Interviewer: What surface does this nanobody cover?

Designer: A helical face of a DUF4296 domain-containing protein from Pontibacter, where hydrophobic and acidic side chains mingle. Every structure and binding effect here is computed, not measured.

Interviewer: The target sequence is MVPQEKMVRILADVHTAEAIIETSVIYPDTSLMVFNREQEEILKKHGVSKEDFRTSYRYYLDNLREMDKLYEIIVDTLSVRESKAQAAGSSEQQ

The starting nanobody is DVQLQASGGGSVQAGGSLRLSCVASQNISSLPFIGWYRQVPGSQRERVALIIGRMIEYAGSVEGRFTISRDNAKNSIYLQMNNLKPEDSAVYYCRAFYKRAYWGQGTQVTVSS

The two are predicted to dock like this:
Amino acid sequence: MVPQEKMVRILADVHTAEAIIETSVIYPDTSLMVFNREQEEILKKHGVSKEDFRTSYRYYLDNLREMDKLYEIIVDTLSVRESKAQAAGSSEQQ
Amino acid sequence: DVQLQASGGGSVQAGGSLRLSCVASQNISSLPFIGWYRQVPGSQRERVALIIGRMIEYAGSVEGRFTISRDNAKNSIYLQMNNLKPEDSAVYYCRAFYKRAYWGQGTQVTVSS
Repeated sequence: MVPQEKMVRILADVHTAEAIIETSVIYPDTSLMVFNREQEEILKKHGVSKEDFRTSYRYYLDNLREMDKLYEIIVDTLSVRESKAQAAGSSEQQ
Repeated sequence: DVQLQASGGGSVQAGGSLRLSCVASQNISSLPFIGWYRQVPGSQRERVALIIGRMIEYAGSVEGRFTISRDNAKNSIYLQMNNLKPEDSAVYYCRAFYKRAYWGQGTQVTVSS
């Protein structure tokens, strides 16, 4: 069972990669290939096998309350990442 | 906050098909996850199918028979339900997560044997 903290980091990285690919890659077939490769690299970065990730992920999928708790943390994590990115390089008007 | 409107429920014979639709008030591509749950009286709501980013996850009992799809231009998801069985009878709920979970109203699916 992958610890919740690590599941948060993995899934936050996955969602970040999806957002980058969506804005950067023009062709649908290429974007799928890039995403699949990025997902594999994310799991490798965190030292988590595909099988361990799937087992832990299914636990959350089958436990509604635990899934909600997980995604509250993931959304907070993504919001902090977005705020830091905006502060570091933002040229947006208020 | 996310508003979700589900439709498409009804009564069918076993082996039949139905297509559920859910329209979201926000851009569905920005939601961490969106999909379908179902509930029979006296039970907890259970996952049927979820779109989580680019990942799609089905409950084992419906895999191969149900297909979830997304139309970002219409802010809609669909559930194509084929080869329906009496045990698929339930109230089906569209659900999305945006900072917290949001539920649509249920749509009844009744499959008679």

Where do they meet?

Designer: Numbering each chain sequentially, CDR1 rests on target M67 and Y71, CDR2 spans target E18, F35 and Y57, and CDR3 follows the target helix around D68. The framework covers target L61 and L64. Each mutant is compared with the reference, the best design so far.

Interviewer: Would R to F at position 95 loosen the binder's grip?

Designer: Yes, its predicted grip loosens. This CDR3 arginine lies against target L64 and forms a salt bridge with D68. The mutant cannot be placed reliably, but losing that charge pair is a plausible cause.

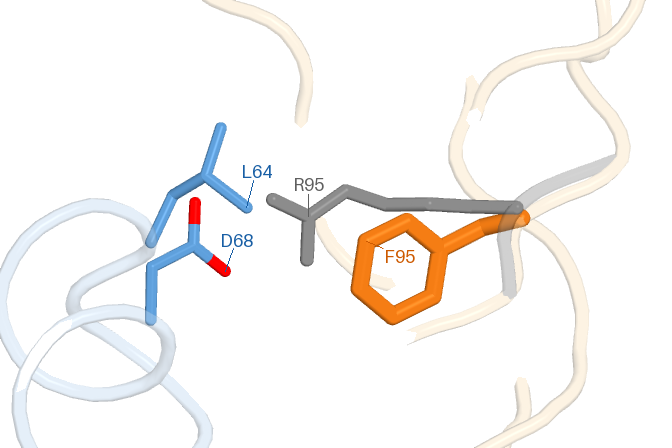
R to F at position 95, overlaid on the reference pose, with the old side chain gray, the new one orange and target L64 and D68 blue. The close-ups each come from a single predicted structure, whose polar contacts are dashed; only those that persist from model to model count as bonds in the text.

Interviewer: Say whether G to N at position 53 raises binding.

Designer: It doesn't; it lowers predicted binding. The CDR2 glycine only grazes target H15 and E18. Asparagine hydrogen-bonds to the first and presses on the second, while binder R54 gains a salt bridge to target E18. These added contacts don't explain the loss.

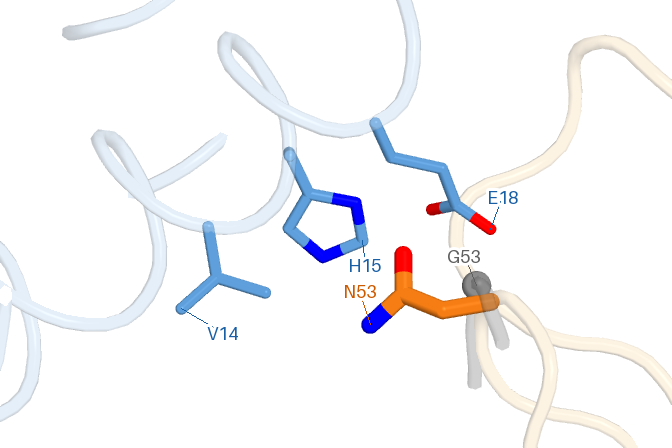
G to N at position 53, beside target V14, H15 and E18.

Interviewer: Is S to N at position 29, with R to G at 54, an improvement or a regression?

Designer: A predicted regression, with no dependable pose. Binder S29 has no lasting contact, whereas R54 in CDR2 touches target E18 and F35 and hydrogen-bonds to S31. Removing that long side chain is the likelier cause, though neither change is isolated.

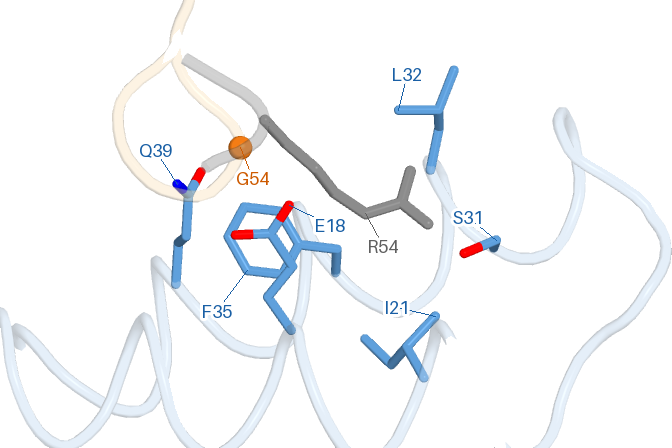
R to G at position 54, near target E18, S31 and F35.

Interviewer: Does R to M at position 54, with E to W at 57, give better affinity?

Designer: No, poorer predicted affinity. Methionine lacks arginine's charge and hydrogen-bond donors, and tryptophan may crowd target Y57 and L61, where the glutamate rests. The mutant's placement is uncertain, so both ideas are tentative.

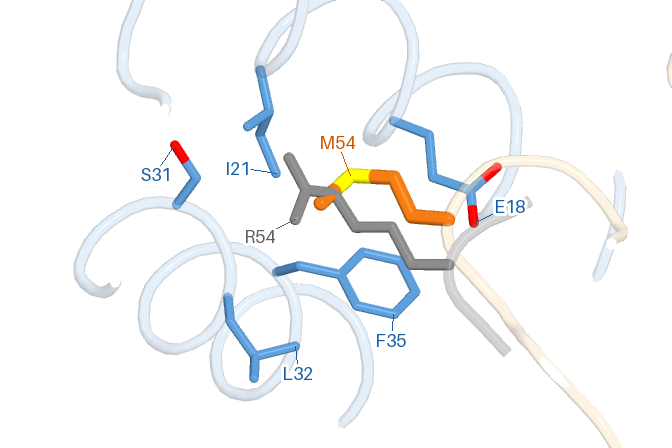
R to M at position 54, near target E18, S31 and F35.

Interviewer: Should F to L at position 33, with I to Y at 52, keep, gain or lose binding?

Designer: It is expected to lose binding. Binder F33 sits on target M67 and Y71, and binder I52 on target Y57. Shrinking one and enlarging the other could spoil the fit, but no trustworthy pose emerges.

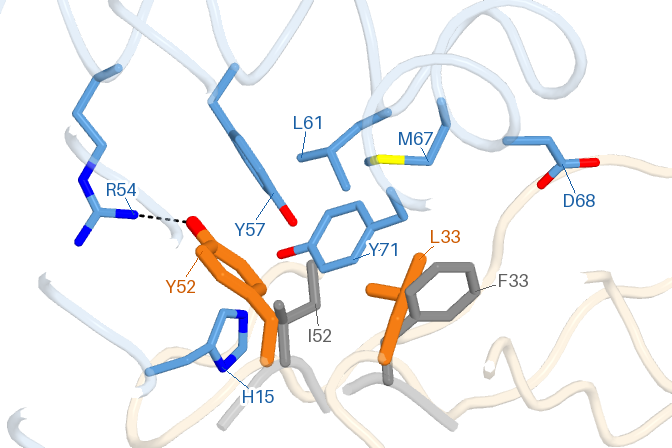
F to L at position 33 and I to Y at 52, near target Y57, M67 and Y71.

Interviewer: Would E to V at position 57, with F to Y at 97, weaken the grip?

Designer: Yes, the modelled grip loosens. Valine shortens the side chain facing target Y57 and L61. Tyrosine adds a hydroxyl to a CDR3 ring nestled among target D68, Y71, E72 and V75. With the pose unresolved, either could be responsible.

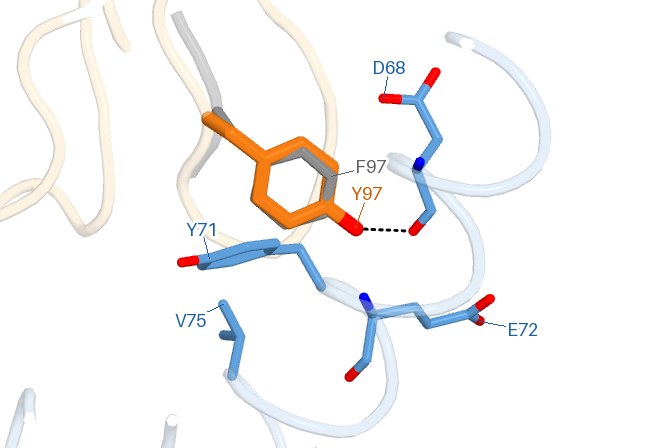
F to Y at position 97, beside target D68, Y71, E72 and V75.

Interviewer: Say whether G to A at position 53 raises binding.

Designer: It does in the prediction, and this becomes the reference. Alanine settles against target E18 and F35, apparently filling space that glycine leaves, without asparagine's bulky polar group. Binder R54 gains a salt bridge to target E18 and binder M55 reaches target F35, although binder R95 leaves target L64.

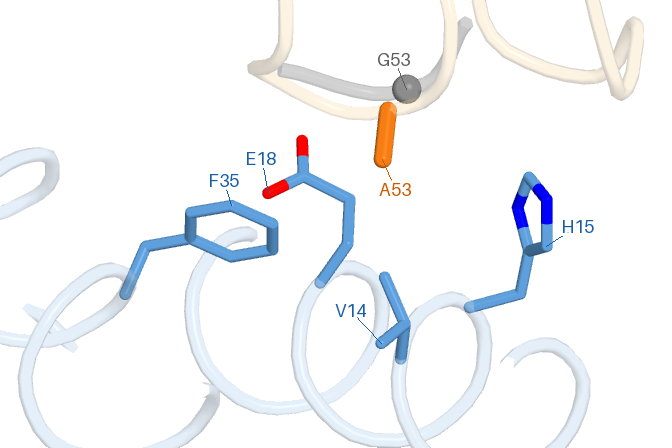
G to A at position 53, beside target H15, E18 and F35.

Interviewer: Is P to Y at position 32, with E to F at 57, an improvement or a regression?

Designer: A predicted improvement, and both changes carry forward. In CDR1, proline touches only target Y71, while tyrosine also reaches H15, V75 and L78. Phenylalanine keeps the contacts with target Y57 and L61. The tyrosine's broader coverage may explain the gain, but the two changes aren't separated.

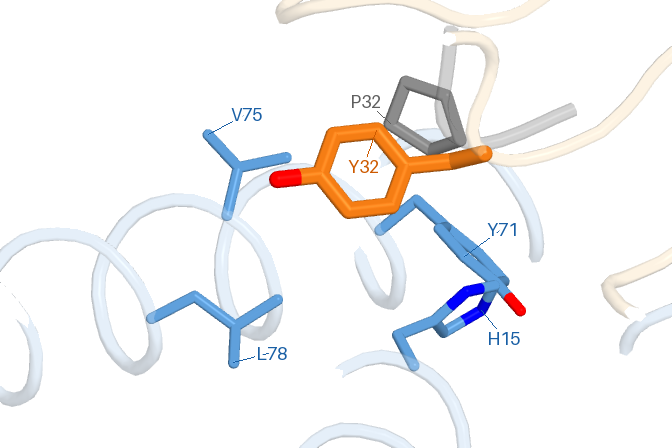
P to Y at position 32, among target H15, Y71, V75 and L78.

Interviewer: Does Y to H at position 32, with A to G at 53, give better affinity?

Designer: No, far poorer predicted affinity. Of the tyrosine's four partners, histidine keeps only target V75. Glycine gives up target F35 and merely brushes E18, which also loses its salt bridge to binder R54. Both smaller side chains seem to leave surface uncovered.

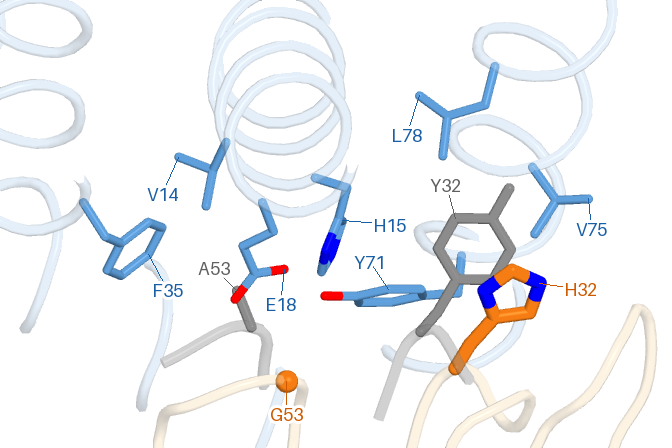
Y to H at position 32 and A to G at 53, near target E18, F35, Y71 and V75.

Interviewer: Should I to L at position 52, with R to I at 54, keep, gain or lose binding?

Designer: It is expected to lose a great deal. Leucine adds target L11 and F53 to the Y57 contact. The new isoleucine meets target F35, N36 and Q39, but cannot replace arginine's salt bridges to E18 and E22 or its hydrogen bond to S31. Hydrophobic contact apparently doesn't compensate.

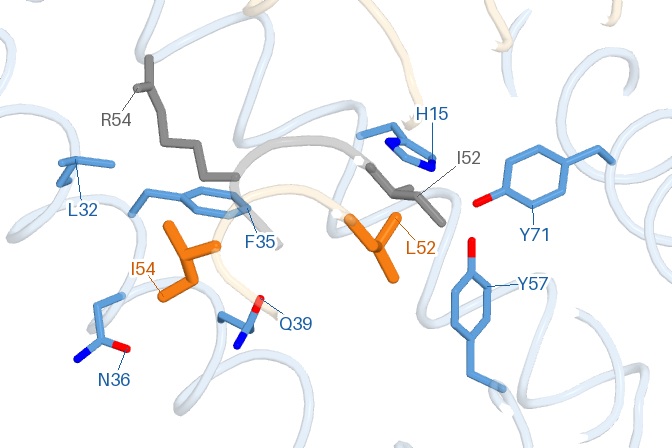
I to L at position 52 and R to I at 54, near target F35, N36, Q39 and Y57.

Interviewer: Would F to R at position 33, with Y to L at 98, cost the binder grip?

Designer: Yes, its computed grip loosens. Arginine stays on target M67 and Y71 and adds a salt bridge to D68. In CDR3, leucine replaces a tyrosine with no stable contact and only skims target V75. The contacts offer no clear cause.

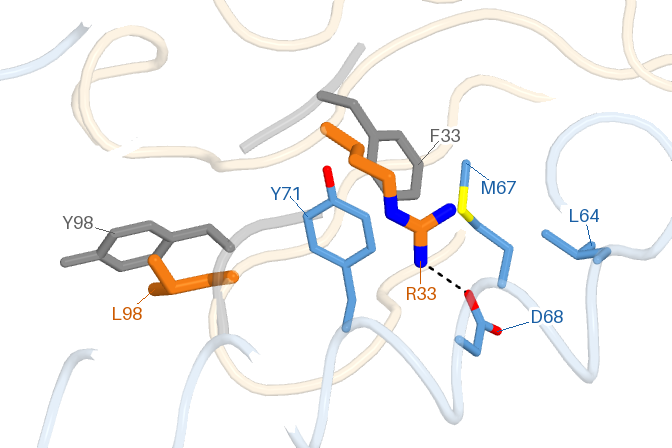
F to R at position 33 and Y to L at 98, with target M67, D68 and Y71.

Interviewer: Say whether F to R at position 33 alone raises binding.

Designer: It doesn't; predicted binding falls even without the leucine. The bridge to target D68 forms again, and binder K99 reaches target V75, while binder R54 stops resting against target S31. Perhaps the new charge pair doesn't repay the cost of stripping water from arginine in this setting.

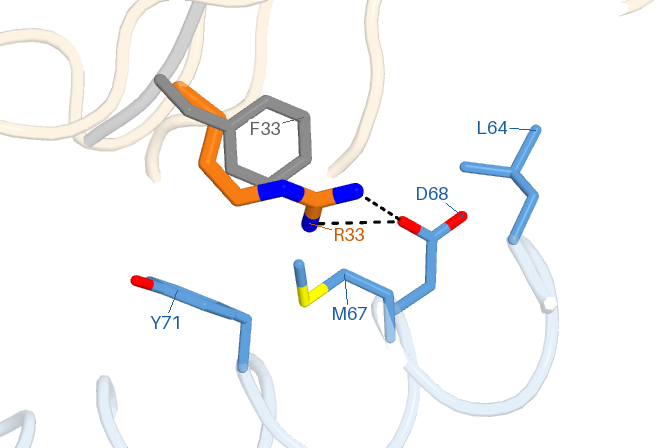
F to R at position 33, beside target L64, M67, D68 and Y71.

Interviewer: Is F to R at position 33, with F to S at 57, an improvement or a regression?

Designer: A predicted improvement, and both join the reference. Arginine again pairs with target D68. Serine keeps target L61 but releases target Y57, which binder M55 now regains. Since arginine alone does worse, serine makes the difference in this background, possibly by giving CDR2 room to settle. Its effect without arginine is unknown.

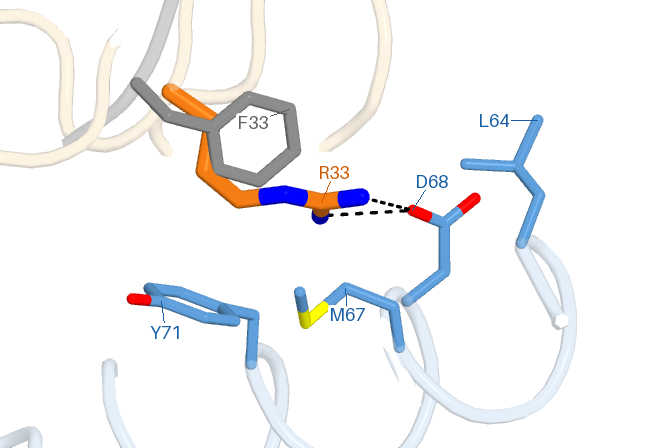
F to R at position 33, near target M67, D68 and Y71.

Interviewer: Does A to S at position 53, with R to H at 54, give better affinity?

Designer: No, much poorer modelled affinity. Both new residues hydrogen-bond to target E18, but serine loses target F35, and the mostly neutral histidine forms no salt bridge with target E18 or E22. Hydrogen bonds seem a poor substitute here.

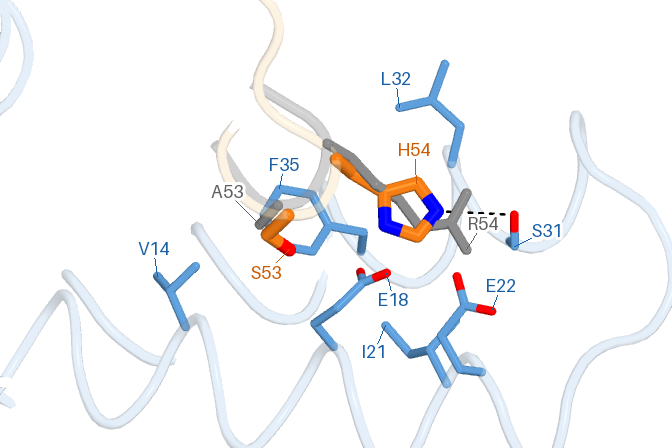
A to S at position 53 and R to H at 54, near target E18, E22, S31 and F35.

Interviewer: Should I to D at position 52, with F to L at 97, keep, gain or lose binding?

Designer: A large loss is expected. Aspartate hydrogen-bonds to target Y57 and Y71, but placing a charge in this largely hydrophobic site is probably costly. Leucine keeps target Y71 and drops D68, so it may contribute too.

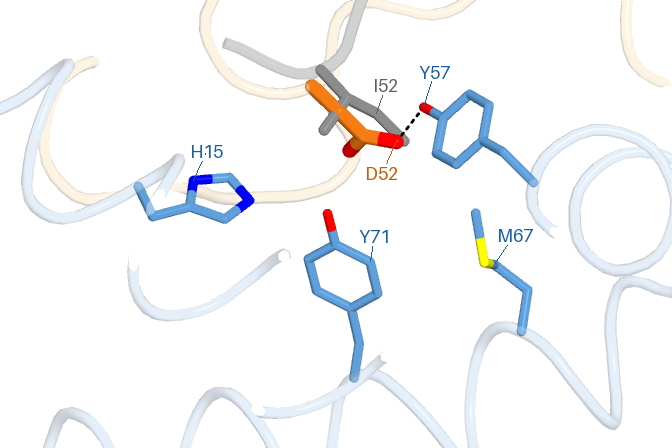
I to D at position 52, among target H15, Y57, M67 and Y71.

Interviewer: Would Y to W at position 32, with R to A at 54, loosen the grip?

Designer: Yes, the predicted grip loosens sharply. Alanine cannot bridge to target E18 and E22, and tryptophan may not fit the tyrosine's site by target H15 and Y71. Without a reliable pose, that remains inference.

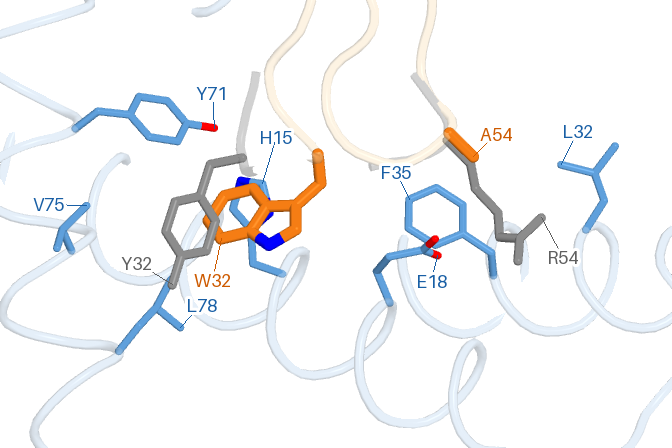
Y to W at position 32 and R to A at 54, overlaid on the reference pose near target H15, E18, F35 and Y71.

Interviewer: Which design comes out best?

Designer: The one combining P to Y at position 32, F to R at 33, G to A at 53 and E to S at 57. It is predicted to bind far better than the start, with a confidently modelled interface.

Its sequence is DVQLQASGGGSVQAGGSLRLSCVASQNISSLYRIGWYRQVPGSQRERVALIIARMISYAGSVEGRFTISRDNAKNSIYLQMNNLKPEDSAVYYCRAFYKRAYWGQGTQVTVSS

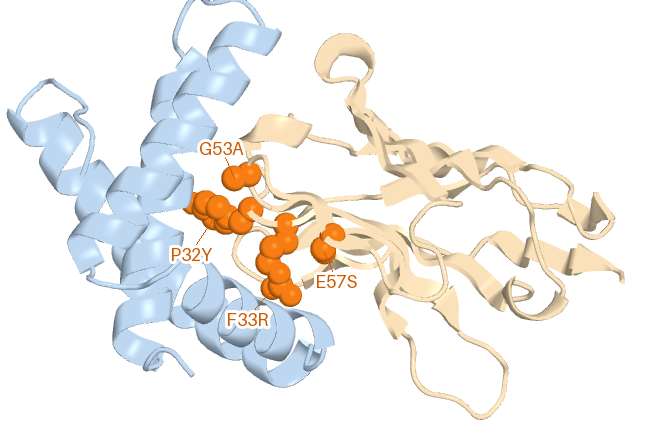
The final complex, with the target pale blue, the binder pale orange and the changed side chains as orange spheres.

Interviewer: What does this target want from a binder?

Designer: The predictions favor positive charges facing its acidic residues: binder R54 at target E18 and E22, binder R95 at target D68, and framework R47 at target D62. Binder R33 also pairs with target D68, but comes out ahead only alongside the small serine at 57.

Between those charges, they favor close hydrophobic packing: tyrosine at 32 across target H15, Y71, V75 and L78, isoleucine at 52 on target Y57, alanine at 53 and methionine at 55 on target F35, and phenylalanine at 97 on target Y71.

They disfavor replacing binder R54 or R95, polar side chains at 53 and a negative charge at 52, though much of that evidence comes from paired changes. An extra hydrogen bond or salt bridge alone does not ensure better predicted binding.